Engineer: Which surface does this antibody Fv cover?

Analyst: A short loop and its flanking helical residues on the Pseudomonas DNA mismatch repair protein MutT.

Engineer: The target sequence is: MEFTRDRFNGIIVNASSLPNDPQALQDAVDALVILIENERLALAWVTLPISNAQSIPIFTAAGFSFHSCLTDQLTLVRRPLDQVFVPFIPTHTVGAGAIVINEAGELLVVKERGTQGFKLPGGHVDNAERIQDSIEREVLEETGIESKF

The starting Fv is: VH: EVQLQESGPSLVKPSQTLSLTCSVTGDSVTKNFWSWIRKFPGNKLEYMGYILNNGLTYYHPSLKSRISITRDTSKNQYYLQLNSVTTEDTATYYCASNSHYVWGAGTTVTVSS VL: DIVLTQSPATLSVTPGDSVSLSCRASQSVSSVLHWYQQKSHESPRLLIKYATTLQSGIPSRFSGSGSGTDFTLSINSVETEDFGMYFCQQSFDYPRTFGGGTKLEIK

This is the structural model for those sequences.
Amino acid sequence: MEFTRDRFNGIIVNASSLPNDPQALQDAVDALVILIENERLALAWVTLPISNAQSIPIFTAAGFSFHSCLTDQLTLVRRPLDQVFVPFIPTHTVGAGAIVINEAGELLVVKERGTQGFKLPGGHVDNAERIQDSIEREVLEETGIESKF
Amino acid sequence: EVQLQESGPSLVKPSQTLSLTCSVTGDSVTKNFWSWIRKFPGNKLEYMGYILNNGLTYYHPSLKSRISITRDTSKNQYYLQLNSVTTEDTATYYCASNSHYVWGAGTTVTVSS
Amino acid sequence: DIVLTQSPATLSVTPGDSVSLSCRASQSVSSVLHWYQQKSHESPRLLIKYATTLQSGIPSRFSGSGSGTDFTLSINSVETEDFGMYFCQQSFDYPRTFGGGTKLEIK
Repeated sequence: MEFTRDRFNGIIVNASSLPNDPQALQDAVDALVILIENERLALAWVTLPISNAQSIPIFTAAGFSFHSCLTDQLTLVRRPLDQVFVPFIPTHTVGAGAIVINEAGELLVVKERGTQGFKLPGGHVDNAERIQDSIEREVLEETGIESKF
Repeated sequence: EVQLQESGPSLVKPSQTLSLTCSVTGDSVTKNFWSWIRKFPGNKLEYMGYILNNGLTYYHPSLKSRISITRDTSKNQYYLQLNSVTTEDTATYYCASNSHYVWGAGTTVTVSS
Repeated sequence: DIVLTQSPATLSVTPGDSVSLSCRASQSVSSVLHWYQQKSHESPRLLIKYATTLQSGIPSRFSGSGSGTDFTLSINSVETEDFGMYFCQQSFDYPRTFGGGTKLEIK
């Protein structure tokens, strides 16, 4: 079984390297789970084309869940066991940033740890949150400054 | 530690059904994967099929219309049934554990009038 | 079906020689290839699993190498008990298939 590592402490399994034989696949997935747990990987991903559909039960029994589905493929993901259960997982996420200017015309910027330079305040719009409210929340969280949209 | 032993007839007439039994000791037939393999005259090996721990079966495509692999958990045995045999089915038949890579001693079956 | 081609068909050697047996697959089997030994009147015995992993209880003079389509079983300093048939077997794709075998015999 071949995989690549991503920049988020995760792995992406190469589906073309998967054996079609059920015993060989079971052995490979068992080894993958051991690797994930030993290295404390954040996520493990596999995208199965329809031709690999017989592999789905082995991955789901190993703790993989459905992430996304297209006509000809299914993406599965394995998450750490300590994540809080959520009944709904969004199919999309929205990011929002803010241009915040004071009465003197000065621009509000933030510096993130481990990066050079300054960025606009902003982040992820939460489920069921208005974009305006998300921007005001992110500015407050990142800078401590209350702002008006 | 895991041992497998084939049993059944040594002679079967053409068009009849070949039935073989594999007796397993040292492990349970409800765990792991269990297979049937045959060796033809001339040393050609064919992987006939196997039964998984959940009871699903996988058969060689050339045999799929004639083969059945089943198990009996109370006797710790699994079985080969091959229908409509011909002289070309003459072979030594082995049962094997996929997980332990251990084979039985083999049983020679001749298909002849 | 994935065809496994073993060469040579017969290999005649003197005890103490070192030998290599070849197995070529018609398409990639990754590393899901196993090597078996079968002596006269015995059932097959696993030597190497997953191309390179020596099975417990098998002498260290046996080793395996390769991946994809080309695989080699090596025996350093052949002993008299090593004569017999050698088969490769792939479990990467359905149906599982065997090579035609290599007979290792005394010169």

How do they meet?

Analyst: The site spans target Ser16 to Asp27, with Leu18 to Asp21 forming the loop. The heavy chain mainly covers target Pro22 and Gln23, while the light chain meets the loop and Asp27. Numbering runs sequentially along each chain. All structures and outcomes are computed, with a model's score standing in for any measurement. Swaps carry forward only when a step beats the current lead.

Engineer: What does heavy Phe33Trp + light Arg96Ser do?

Analyst: It is predicted to destabilize the complex greatly. Heavy Phe33 in CDR-H1 originally rests against target Pro22 and Gln23, while light Arg96 in CDR-L3 forms a salt bridge with target Asp21 and a hydrogen bond with Gln23. With a larger ring and no positive charge, no reliable arrangement emerges.

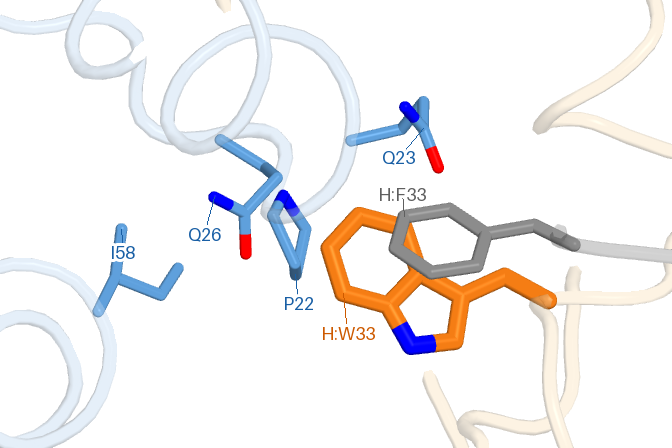
Heavy Phe33Trp is shown near target Pro22 and Gln23, with the old side chain gray, the new orange and the target blue. Here and below, any dashes link polar atoms that lie close in one sampled model; a bond that most other predictions lack is treated as absent in the text.

Engineer: And heavy Tyr50Phe + heavy Tyr101Phe?

Analyst: That underperforms in silico. Heavy position 50 in CDR-H2 still meets target Pro22, but loses the hydroxyl that bonds to Asp21. This is the likelier cause, since neither ring at heavy 101 steadily touches the target.

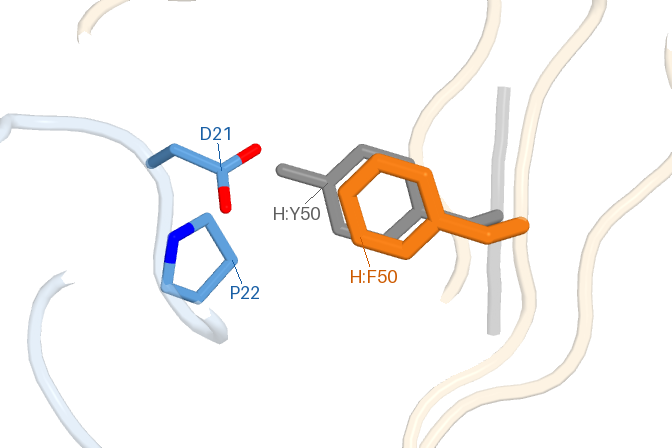
Heavy Tyr50Phe is shown with target Asp21 and Pro22.

Engineer: What about heavy Tyr101Phe + light Ser91Asp?

Analyst: It comes out far behind in the prediction, without a dependable placement. Light Ser91 grazes target Asp21 and Ala24, so an aspartate there may repel Asp21, though that swap isn't isolated.

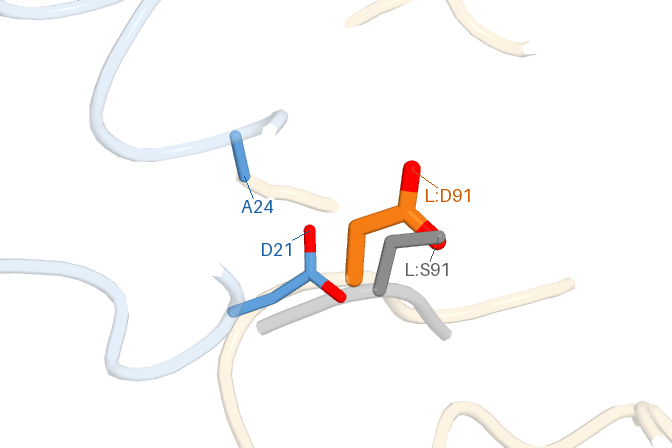
Light Ser91Asp appears beside target Asp21 and Ala24.

Engineer: Heavy Phe33Leu + light Phe92Val?

Analyst: Far inferior by the score. Light Phe92 lies across target Ser17, Leu18 and Pro19, its backbone bonding to those of Asn20 and Asp21. Replacing both rings with smaller aliphatic groups probably sacrifices packing, and the docking becomes uncertain.

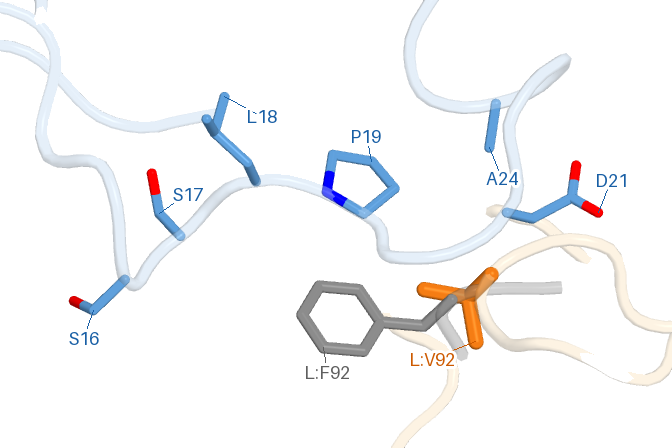
Light Phe92Val is drawn with target Ser17, Leu18 and Pro19.

Engineer: How does light Asp93Glu + light Arg96Ser fare?

Analyst: It underperforms badly in silico, with no trustworthy geometry. One swap lengthens a side chain that hydrogen-bonds to target Asn20, and the other removes the charge paired with Asp21. Either could matter.

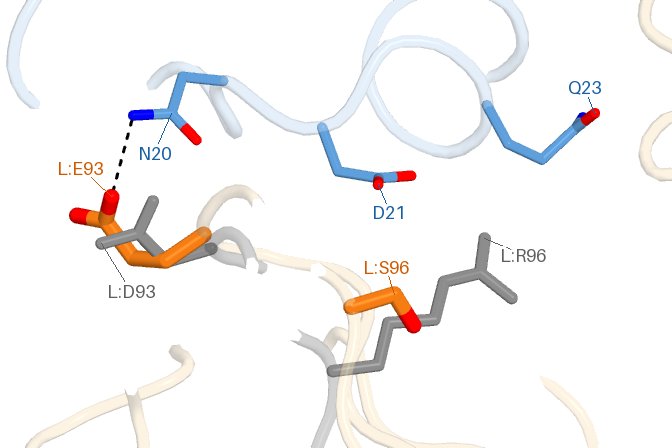
Light Asp93Glu + light Arg96Ser appears with target Asn20, Asp21 and Gln23.

Engineer: And heavy Phe33Ile + light Arg96Phe?

Analyst: This is predicted to destabilize the complex severely. The new contacts are unresolved, but phenylalanine cannot form a salt bridge with target Asp21, and isoleucine may cover Pro22 less well than a ring.

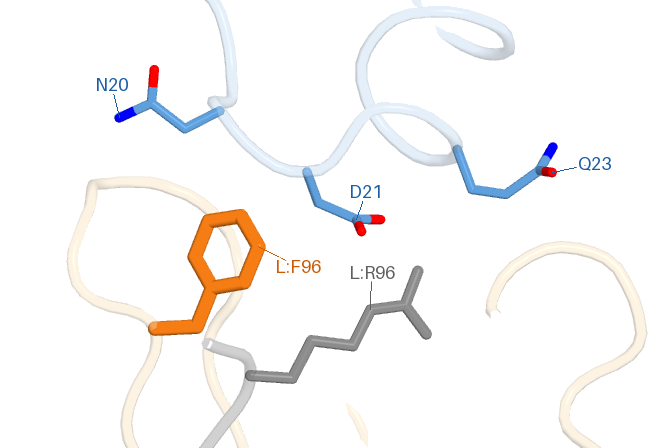
Light Arg96Phe is shown near target Asn20, Asp21 and Gln23.

Engineer: What happens with heavy Tyr50His + heavy Ser99Asp?

Analyst: It falls far behind in the prediction and cannot be placed reliably. Histidine may be too short to reach target Asp21 as tyrosine does. The aspartate adds charge near an acidic site, where heavy Ser99 in CDR-H3 only brushes target Gln23.

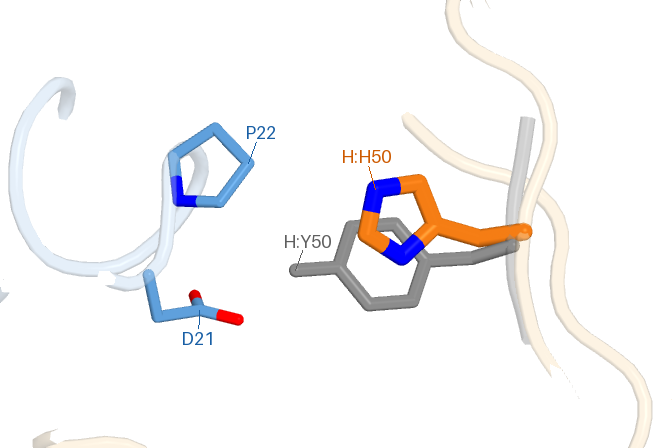
Heavy Tyr50His is overlaid on the earlier design's pose, beside target Asp21 and Pro22.

Engineer: Heavy Ser99Thr + light Phe92Trp?

Analyst: That outperforms the start in silico and becomes the current lead. Heavy Thr99 turns a glancing contact with target Gln23 into a hydrogen bond. Light Trp92 keeps the backbone bonds and lays a broader ring over target Ser17 to Pro19, while light Arg96 gains packing against target Asp21. Either swap could supply the benefit.

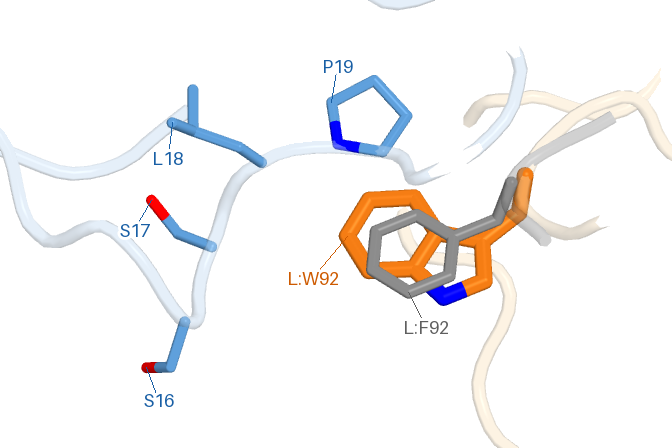
Light Phe92Trp appears with target Ser16 through Pro19.

Engineer: What about heavy Tyr58Ile + light Ser31Lys?

Analyst: It is superior by the score, so both swaps join the current lead. Heavy Ile58 in CDR-H2 offers target Pro22 a nonpolar surface, as tyrosine does, and light position 31 in CDR-L1 has no lasting contact either way. The contacts don't explain the gain.

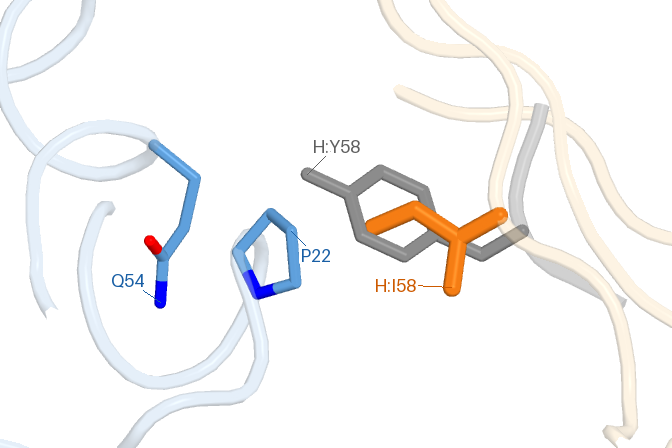
Heavy Tyr58Ile is drawn with target Pro22 and Gln54.

Engineer: And heavy Phe33His + heavy Asn54Tyr?

Analyst: It comes out behind in the prediction. The more polar heavy His33 retains target Pro22 and Gln23 but loses Gln26, which phenylalanine reaches in the current lead. Heavy Asn54 skims target Pro57, and tyrosine adds only a faint touch on Gln54, apparently too little to compensate.

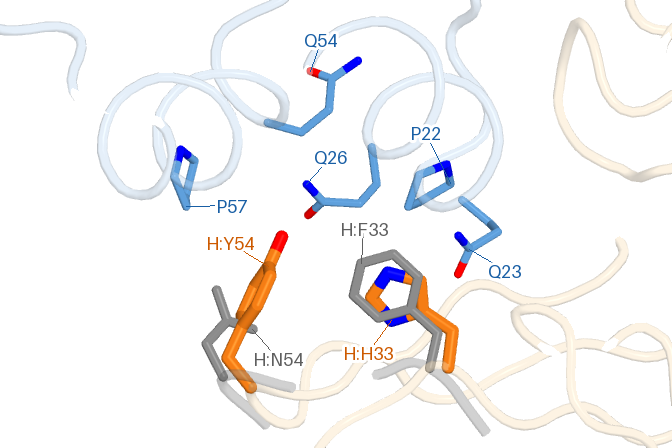
Heavy Phe33His + heavy Asn54Tyr appears with target Pro22, Gln23, Gln26, Gln54 and Pro57.

Engineer: How about light Tyr50Phe + light Ser91Gly?

Analyst: That step is far inferior by the score. Light position 50 in CDR-L2 loses its hydrogen bond and most packing with target Asp27. Glycine also gives up the packing that light Ser91 now makes against target Asp21, and may loosen CDR-L3.

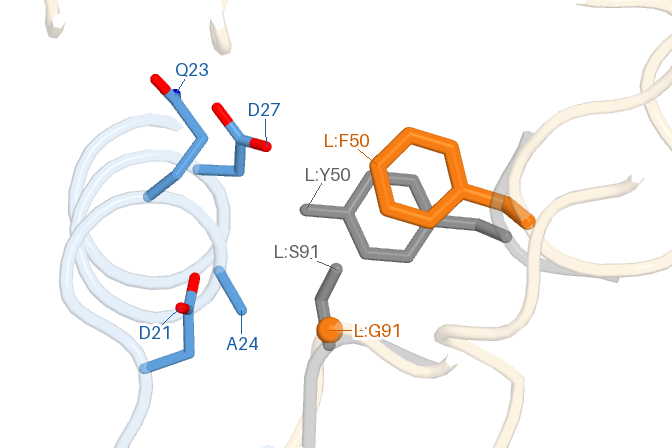
Light Tyr50Phe + light Ser91Gly is shown with target Asp21, Ala24 and Asp27.

Engineer: Light Asp93Thr + light Tyr94Gln?

Analyst: It underperforms by a wide margin in silico. Both original residues press against target Asn20, and the aspartate hydrogen-bonds to it. Their replacements make only marginal contacts, suggesting that the hold on this amide matters.

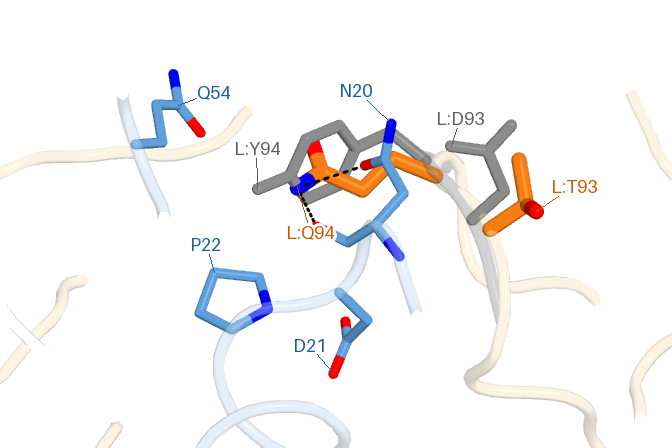
Light Asp93Thr + light Tyr94Gln is drawn with target Asn20, Asp21 and Pro22.

Engineer: What does light Trp92Phe + light Tyr94Thr do?

Analyst: It is predicted to destabilize the complex. Light Phe92 keeps the loop contacts, while light position 94 shifts from target Asn20 to Asp21. Elsewhere, heavy Phe33 and Tyr50 lose their packing with target Pro22, and heavy Thr99 loses its bond to target Gln23. The swaps may alter how the whole Fv sits.

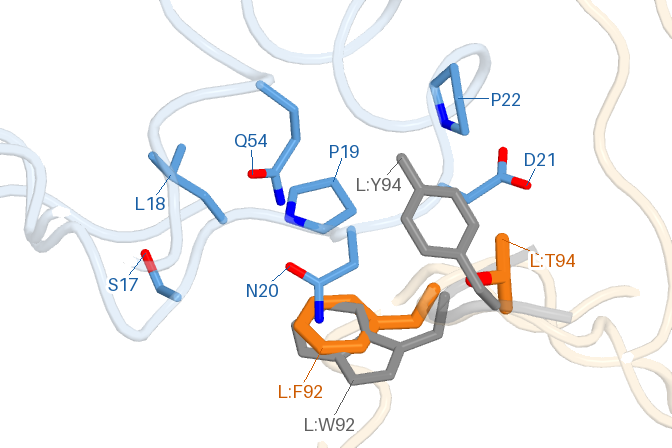
Light Trp92Phe + light Tyr94Thr appears with target Ser17 through Pro22.

Engineer: And heavy Tyr50Asp + light Tyr50Phe?

Analyst: Inferior by the score. Heavy Asp50 gives up the bond to target Asp21 and the packing with Pro22, and brings a like charge near Asp21. Light Phe50 still rests on target Asp27 but cannot hydrogen-bond, and light Asp93 loses packing with target Asn20.

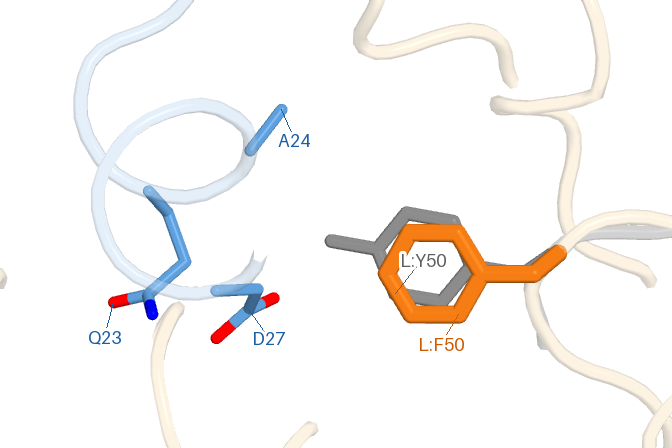
Light Tyr50Phe is shown beside target Gln23, Ala24 and Asp27.

Engineer: How does light Ser91Ala + light Tyr94His fare?

Analyst: It comes out ahead in the prediction and becomes the current lead. Light Ala91 only grazes target Asp21 and Ala24, where serine sits against Asp21, and light His94 lacks tyrosine's steady contact with target Asn20. These thinner contacts don't account for the improvement.

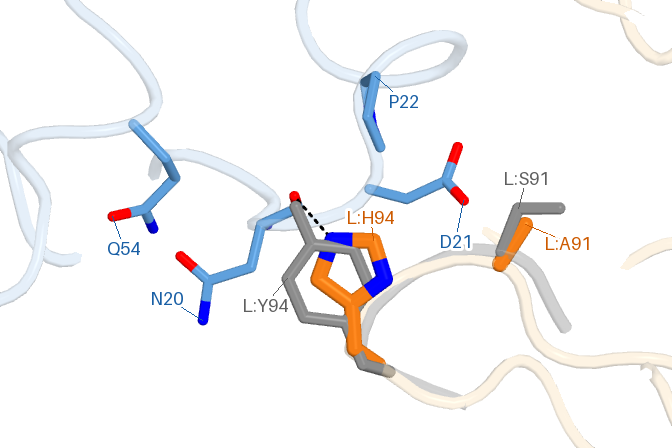
Light Ser91Ala + light Tyr94His is drawn with target Asn20, Asp21 and Pro22.

Engineer: Heavy Tyr50Glu + light Arg96Pro?

Analyst: That is predicted to destabilize the complex greatly, leaving no credible arrangement. Target Asp21 loses both a hydrogen-bond donor and its positive partner. Glutamate may also repel it, and proline may distort CDR-L3.

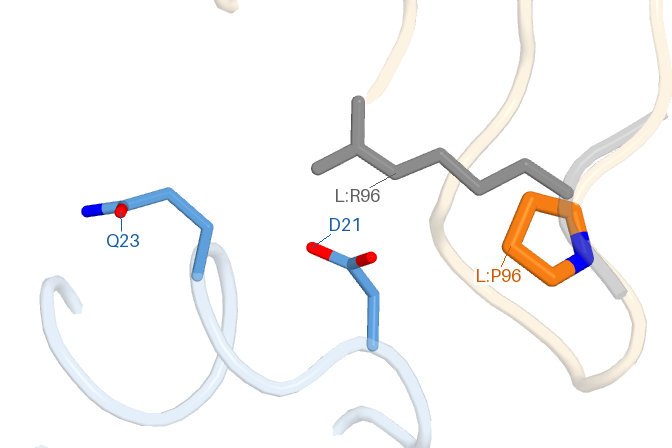
Light Arg96Pro appears near target Asp21 and Gln23.

Engineer: What about light Trp92Gly + light Arg96Tyr?

Analyst: It lands far behind in the prediction, with its placement unresolved. Glycine removes the ring covering target Ser17 to Pro19, and neutral tyrosine cannot replace the salt bridge to Asp21.

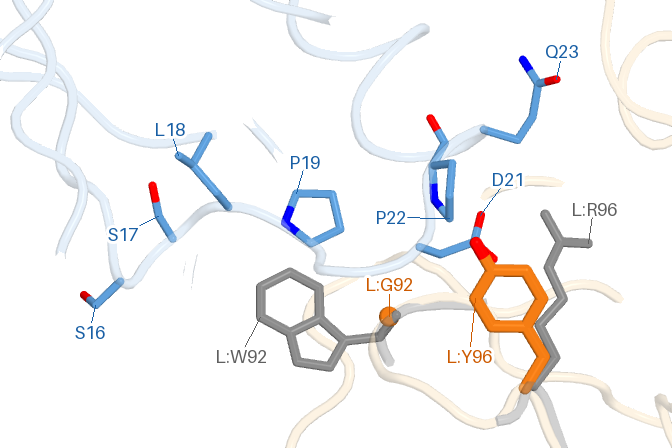
Light Trp92Gly + light Arg96Tyr is overlaid on the earlier design's pose, with target Ser17 to Pro19 and Asp21.

Engineer: Which design is best overall?

Analyst: The one carrying heavy Tyr58Ile + heavy Ser99Thr + light Ser31Lys + light Ser91Ala + light Phe92Trp + light Tyr94His. It far outperforms the start in silico, with moderate confidence in its predicted interface.

Its sequence is: VH: EVQLQESGPSLVKPSQTLSLTCSVTGDSVTKNFWSWIRKFPGNKLEYMGYILNNGLTIYHPSLKSRISITRDTSKNQYYLQLNSVTTEDTATYYCASNTHYVWGAGTTVTVSS VL: DIVLTQSPATLSVTPGDSVSLSCRASQSVSKVLHWYQQKSHESPRLLIKYATTLQSGIPSRFSGSGSGTDFTLSINSVETEDFGMYFCQQAWDHPRTFGGGTKLEIK

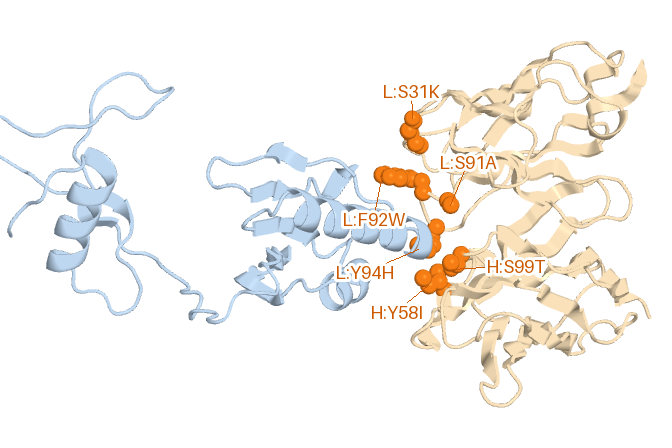
The final complex shows the target in pale blue, the binder in pale orange and side chains changed from the start as orange spheres.

Engineer: So what does this target want from a binder?

Analyst: The predictions favor complementary partners for its acids: positive light Arg96 and the heavy Tyr50 hydroxyl for target Asp21, and the light Tyr50 hydroxyl for target Asp27. They favor a broad aromatic at light 92 over target Ser17 to Pro19, and nonpolar packing around target Pro22 from heavy Phe33, Tyr50, Leu52 and Ile58. Short polar side chains, light Asp93 and heavy Thr99, hydrogen-bond to target Asn20 and Gln23 respectively.

Because the swaps come in pairs, these individual preferences are inferences. The predictions argue against adding acids near target Asp21, stripping those hydroxyls, removing the ring at light 92, or replacing heavy Phe33 or light Arg96.